# Shaping a minibinder against an anti-anti-sigma factor

The starting design is an 87-residue minibinder that lays its second and third helices across the target, an anti-anti-sigma factor from Micrococcales. All structures and binding changes here come from computation, and no experiment has checked them.

Target sequence: MIEVSTSGTGAQITVTDDLDLATGAAADAVQRRLALLERPMITVDLCRMNFMDSTGAAWLITLADQSRHRDGRVHLLGASARDLFVLEVCGAIDLFTINHRHQCADATHATA

Starting design: SERELYRSIKELIKEILENLSKSDIPEDVRETLGEFLRRELSMLEIYEQEEESSLSARQKRLELWIARIVARRAQEFLEEAEESQRQ

On helix 2, the binder's Phe36 rests against target Phe51, Asp53, Ser54 and Val86, while its Arg39 forms a salt bridge with target Asp18. On helix 3, its Glu63 hydrogen-bonds to target Ser54 and Thr55, and its Ile66 lies against target Ser54, Ala57, Ala58 and Cys90.

Every edit is made in the binder. Each design is built from and compared with the template, meaning the best design so far.

## 1. Leu55→His, Ile69→Val and Arg73→Tyr

What do Leu55→His, Ile69→Val and Arg73→Tyr do together? They are expected to enhance affinity greatly, and this design becomes the template. Loop residue Leu55 leaned on target Leu21, whereas histidine only brushes it and nearby residues. Val69 keeps target Val89, and Tyr73 extends from Val89 to target Phe85. The added aromatic contact may help, but no edit can be credited alone.

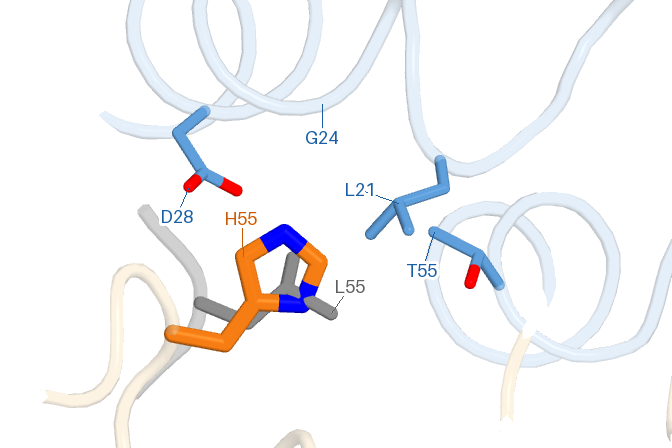
Leu55→His near target Leu21, Gly24, Asp28 and Thr55, with the old side chain gray, the new one orange and target residues blue. In every panel, a dashed line is a polar contact in that particular model; the text follows the consensus of the predictions, so the two can differ.

## 2. Arg39→Ser and Ile66→Phe

How does the template respond to Arg39→Ser with Ile66→Phe? The design is predicted to bind far more weakly, and cannot be placed reliably on the target. Serine cannot replace the salt bridge to target Asp18, and phenylalanine may crowd the surface around target Ala57 and Ala58.

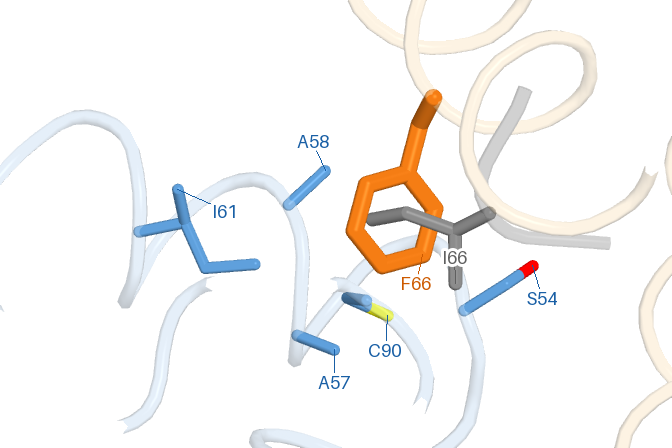
Ile66→Phe with target Ser54, Ala57, Ala58, Ile61 and Cys90.

## 3. Phe36→Leu and Arg39→Tyr

What follows from Phe36→Leu and Arg39→Tyr? The pair is expected to reduce affinity sharply, leaving the binding position uncertain. Both original residues touch target Phe51, so removing a ring and a charge may unsettle that patch.

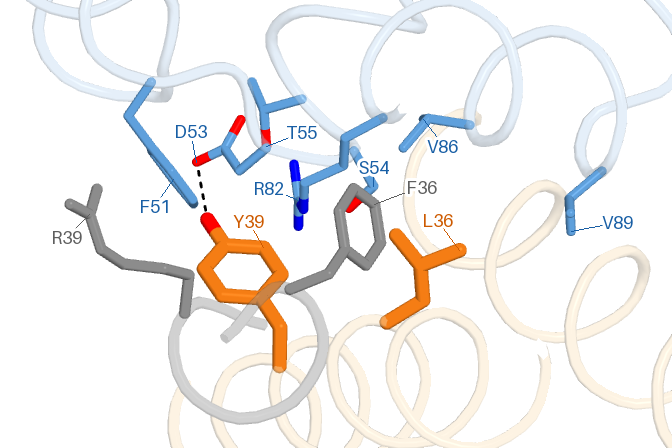
Phe36→Leu and Arg39→Tyr near target Phe51, Asp53, Ser54 and Val86.

## 4. Phe36→Leu and Ile46→Gln

What if Phe36→Leu comes with Ile46→Gln? Much weaker binding is predicted. Leu36 keeps target Phe51 and reaches Phe85, but gives up Asp53, Ser54 and Val86. Gln46 still meets target Leu21, now with a polar side chain. Either could make the fit poorer.

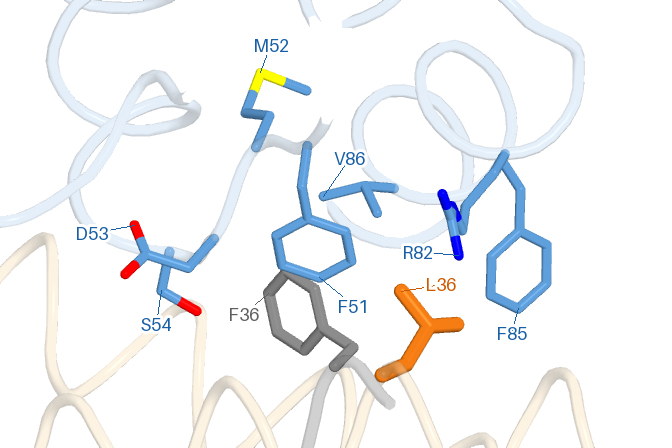
Phe36→Leu among target Phe51, Asp53, Ser54, Phe85 and Val86.

## 5. Val69→Leu

What does Val69→Leu do alone? It is expected to reduce affinity greatly. Valine sits against target Val89, whereas leucine only grazes Val89 and Cys90. Isoleucine also made the Val89 contact, suggesting that branching close to the backbone suits this spot.

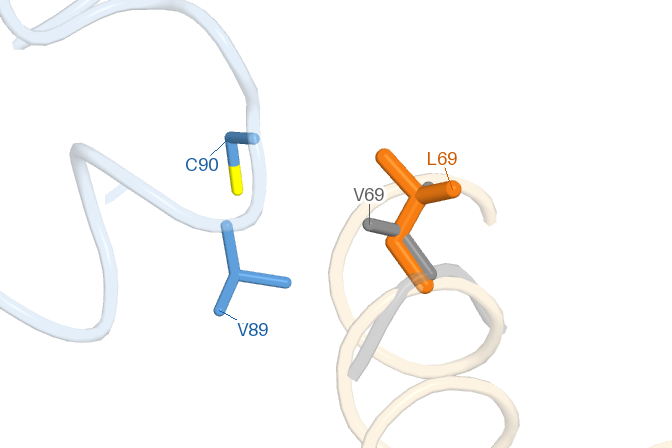
Val69→Leu beside target Val89 and Cys90.

## 6. Trp65→Tyr and Ile66→Val

How do Trp65→Tyr and Ile66→Val fare on helix 3? The design is predicted to bind more weakly. Tyr65 stays against target Cys90 and adds a hydrogen bond to its backbone, but the shorter Val66 loses target Ala57 and Ala58. The lost packing may outweigh the new bond.

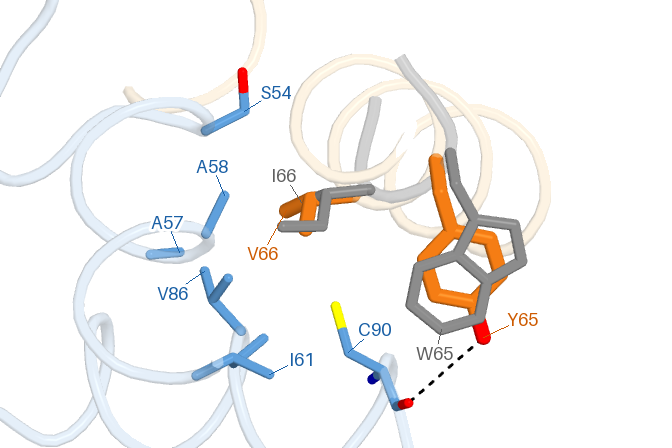
Trp65→Tyr and Ile66→Val near target Ser54, Ala57, Ala58 and Cys90.

## 7. Tyr47→Phe, His55→Phe and Leu62→Phe

What comes of Tyr47→Phe, His55→Phe and Leu62→Phe? A steep reduction in affinity is expected, and no dependable binding arrangement emerges. Tyr47 and His55 lay near target Leu21, and Leu62 against target Ala58. A ring at 62 might be too bulky, but the cause is unresolved.

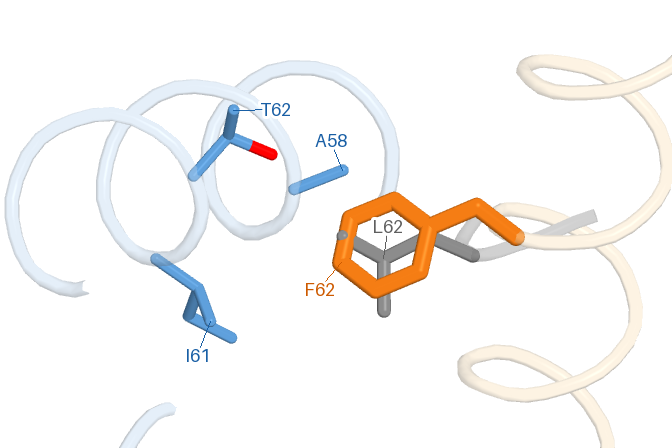
Leu62→Phe near target Ala58, Ile61 and Thr62.

## 8. Phe36→Lys and Tyr73→Phe

What is the effect of Phe36→Lys with Tyr73→Phe? The design is predicted to bind much more weakly, with its placement in doubt. Phe73 merely drops a hydroxyl near target Phe85 and Val89. Lys36 seems the likelier cause, replacing a ring with a charge beside hydrophobic target Phe51 and Val86.

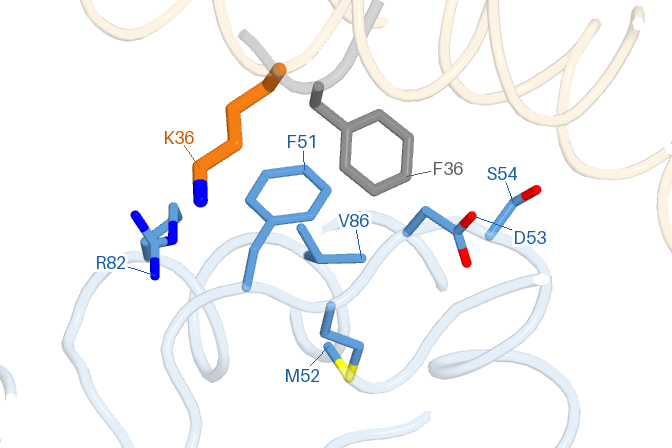
Phe36→Lys, overlaid on the template's pose, near target Phe51, Asp53 and Val86.

## 9. Glu63→Ile and Tyr73→Arg

Where do Glu63→Ile and Tyr73→Arg lead? The design is predicted to bind more tightly and becomes the template. Glu63 hydrogen-bonded to target Thr55, whereas isoleucine packs against target Ser54 and Thr55, with a backbone hydrogen bond to Ser54. Binder Met43 also settles against target Leu21 and Thr55, and the restored Arg73 keeps target Phe85 and Val89. Closer nonpolar packing is a plausible explanation, though neither edit is isolated.

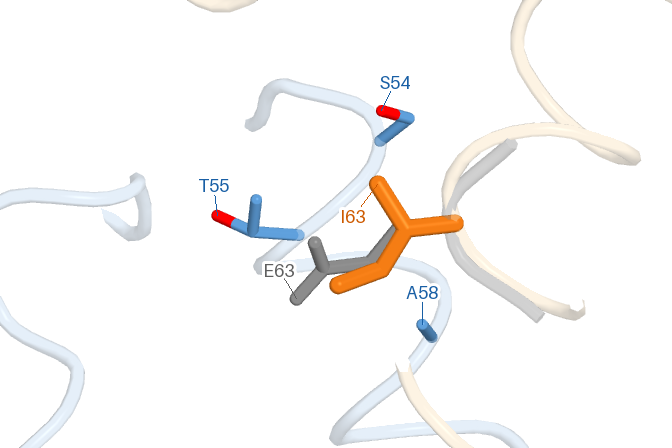
Glu63→Ile beside target Ser54, Thr55 and Ala58.

## 10. Leu33→Gly, Phe36→Ile and Val69→Ile

How does the interface take Leu33→Gly, Phe36→Ile and Val69→Ile? They are expected to reduce affinity. Gly33 lets go of target Phe85, Ile36 keeps target Phe51 but trades Asp53 and Val86 for Arg82, and Ile69 retains target Val89. Binder Glu35 also loses its salt bridge to target Arg82, so a loosened helix 2 may be responsible.

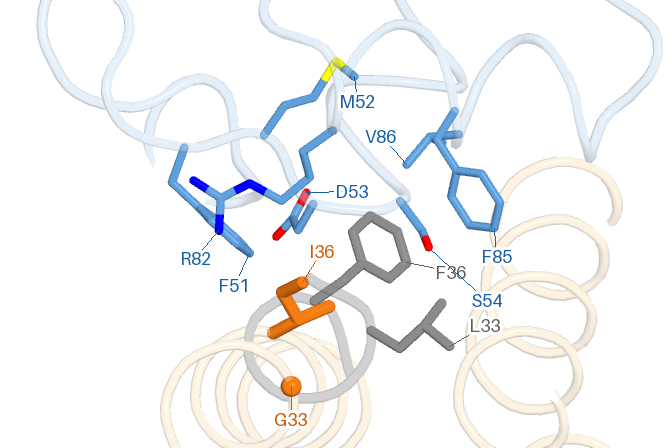
Leu33→Gly and Phe36→Ile near target Phe51, Arg82, Phe85 and Val86.

## 11. Phe36→Glu, Arg58→His and Leu62→Lys

What happens with Phe36→Glu, Arg58→His and Leu62→Lys? Far weaker binding is predicted, without a trustworthy pose. Arg58 only skimmed target Asp65. The other edits put charges where nonpolar side chains met target Phe51 and Ala58, and Glu36 might also repel target Asp53.

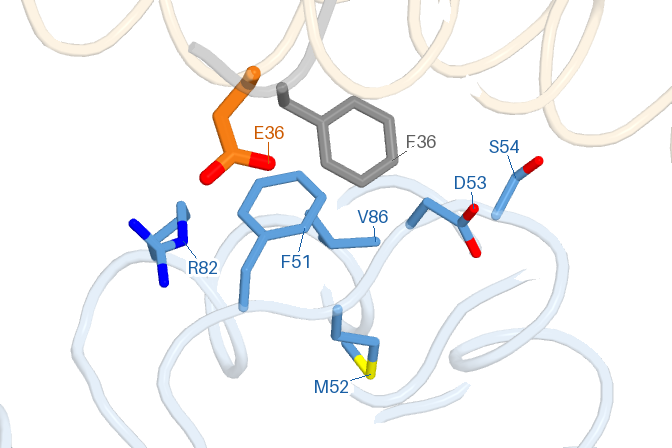
Phe36→Glu, overlaid on the template's pose, near target Phe51, Asp53 and Val86.

## 12. Thr32→Val and Ile63→Gly

What do Thr32→Val and Ile63→Gly change? They are expected to reduce affinity greatly. Val32 touches target Arg82 as threonine did. Gly63 keeps the backbone hydrogen bond but loses the packing on target Ser54 and Thr55, and binder Met43 leaves target Leu21 and Thr55. The missing side chain at 63 probably matters most.

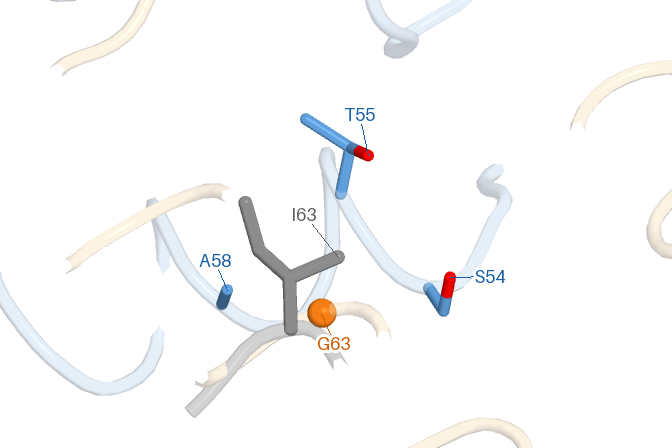
Ile63→Gly beside target Ser54, Thr55 and Ala58.

## 13. Thr32→Asp

What does Thr32→Asp do beside target Arg82? Predicted affinity is essentially unchanged, so the template stays. Aspartate replaces simple packing with a salt bridge and a backbone hydrogen bond to Arg82. However, binder Leu33 and Met43 lose hydrophobic contacts, which may cancel the benefit.

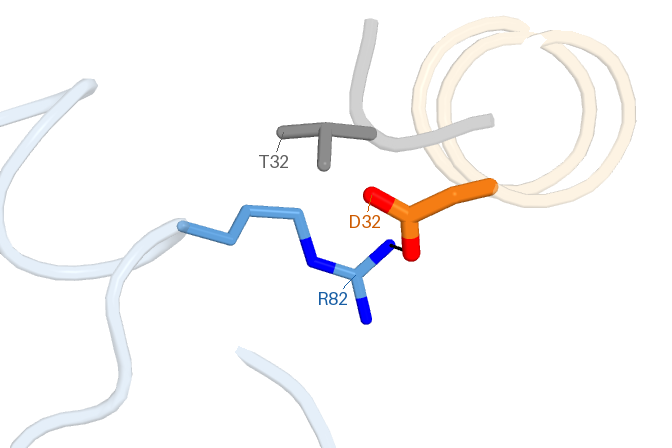
Thr32→Asp beside target Arg82.

## 14. Phe36→Tyr

How does Phe36→Tyr fare alone? It is expected to enhance affinity, and this design becomes the template. The ring keeps target Phe51 and Val86 while exchanging Asp53 for Arg82, and the backbone of binder Ala67 gains a hydrogen bond to target Ser54. Tyrosine may suit this partly polar patch, although its hydroxyl shows no hydrogen bond to the target.

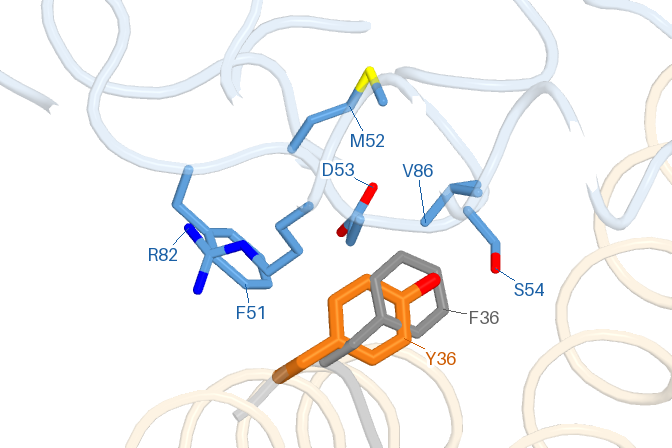
Phe36→Tyr among target Phe51, Asp53, Arg82 and Val86.

## 15. His55→Phe and Ala67→Pro

What results from His55→Phe with Ala67→Pro? The design is predicted to bind more weakly. Phe55 makes firmer contact than histidine with target Leu21 and also meets target Thr55. Pro67 touches target Ser54 but loses alanine's backbone hydrogen bond to it. Proline lacks an amide hydrogen and may also distort helix 3.

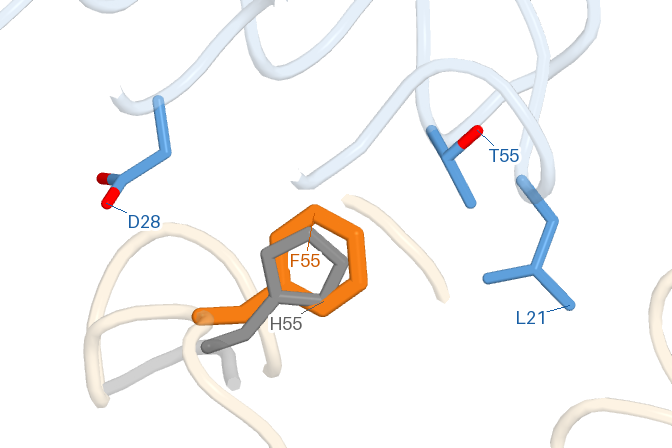
His55→Phe near target Leu21, Asp28 and Thr55.

## 16. Arg39→Gln and Tyr47→Met

How much do Arg39→Gln and Tyr47→Met matter? Affinity is expected to stay about level, and the template is retained. Gln39 loses the salt bridges to target Asp18 and Asp20 but keeps Phe51, while Met47 preserves contact with target Leu21. Those bridges appear dispensable here, perhaps because they are exposed to water.

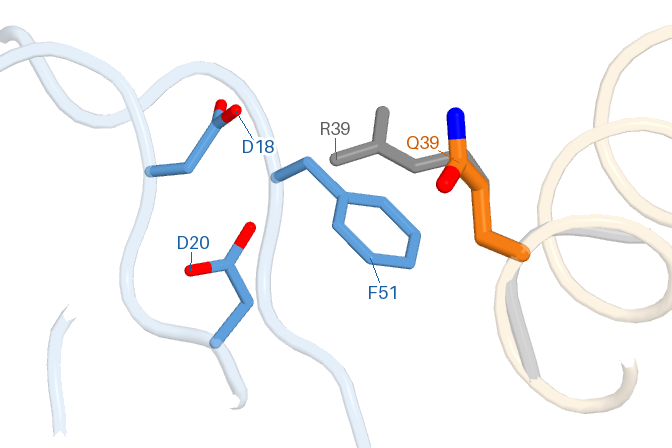
Arg39→Gln near target Asp18, Asp20 and Phe51.

## 17. Arg58→Ala and Ile66→Leu

What do Arg58→Ala and Ile66→Leu bring? Much weaker binding is predicted. Position 58 has no lasting target contact either way. Leu66 trades target Ser54 for Ile61, while binder Gln59 loses its hydrogen bonds and binder Val69 leaves target Val89. Leucine's different branching may displace helix 3.

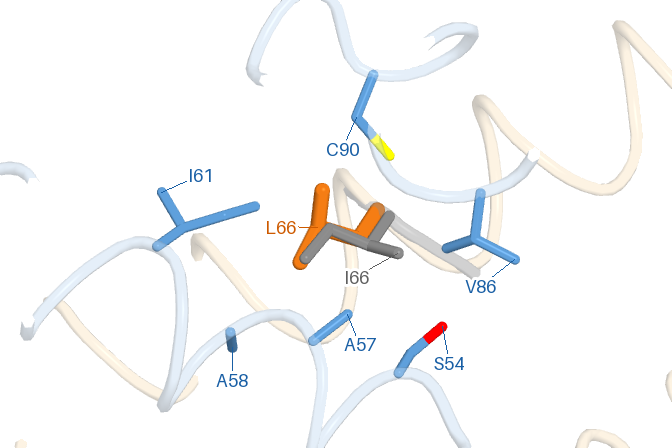
Ile66→Leu among target Ser54, Ala57, Ala58, Ile61 and Cys90.

## 18. Glu40→Leu, Met43→His and Tyr47→Val

How does helix 2 handle Glu40→Leu, Met43→His and Tyr47→Val? They are expected to reduce affinity sharply, and the complex cannot be modelled with confidence. Leucine removes a like charge near target Asp53, but cannot make Glu40's hydrogen bonds to target Ser54. The other edits alter packing on target Leu21, so several causes are possible.

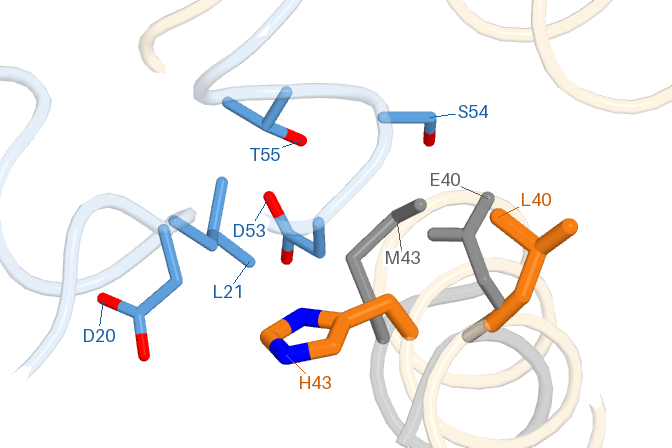
Glu40→Leu and Met43→His near target Leu21, Asp53, Ser54 and Thr55.

## 19. Ile63→Leu

What does the isomer swap Ile63→Leu do? The design is predicted to bind far more weakly. Leucine still touches target Ser54 and Thr55, but binder Gln59 loses its hydrogen bond to target Ala58, and binder Ala67 its bond to target Ser54. Isoleucine's shape may seat the helix better for those bonds.

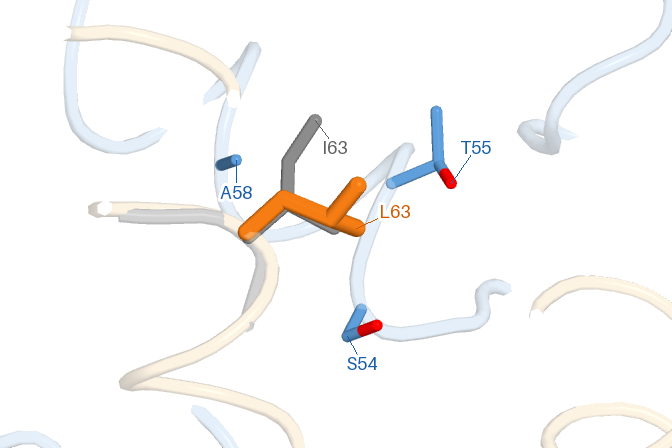
Ile63→Leu beside target Ser54, Thr55 and Ala58.

## What the predictions favor

Design 14 is the best overall, carrying Phe36→Tyr, Leu55→His, Glu63→Ile and Ile69→Val, with Arg73 restored. It is predicted to bind far more tightly than the starting design, through a confidently modelled interface.

Final design: SERELYRSIKELIKEILENLSKSDIPEDVRETLGEYLRRELSMLEIYEQEEESSHSARQKRLILWIARVVARRAQEFLEEAEESQRQ

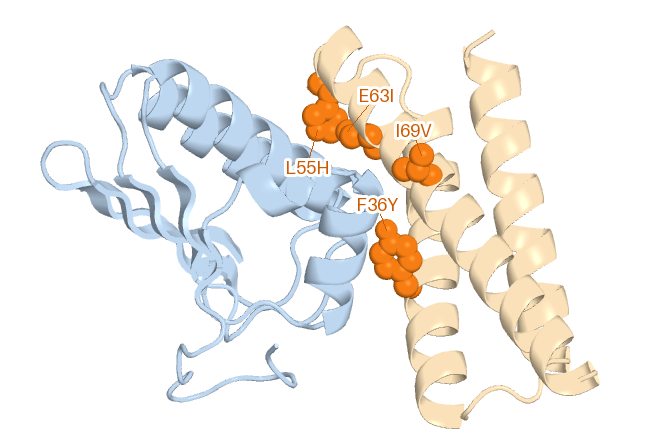
The final complex, with the target pale blue, the binder pale orange and side chains that differ from the start as orange spheres.

The predictions favor an aromatic ring at binder position 36, preferably tyrosine, against target Phe51, Arg82 and Val86. On helix 3 they favor side chains that branch close to the backbone: isoleucine at 63 on target Ser54 and Thr55, isoleucine at 66 on target Ala57, Ala58 and Cys90, and valine at 69 on target Val89. Hydrogen bonds from binder Glu40, Gln59 and Ala67 appear worth keeping, as does packing on target Leu21, while salt bridges from positions 32 and 39 seem optional.

They argue against leucine at 63 or 69. Less certainly, because other edits came along, they also disfavor charged or aliphatic residues at 36, glycine at 63, leucine, valine or phenylalanine at 66, and proline at 67.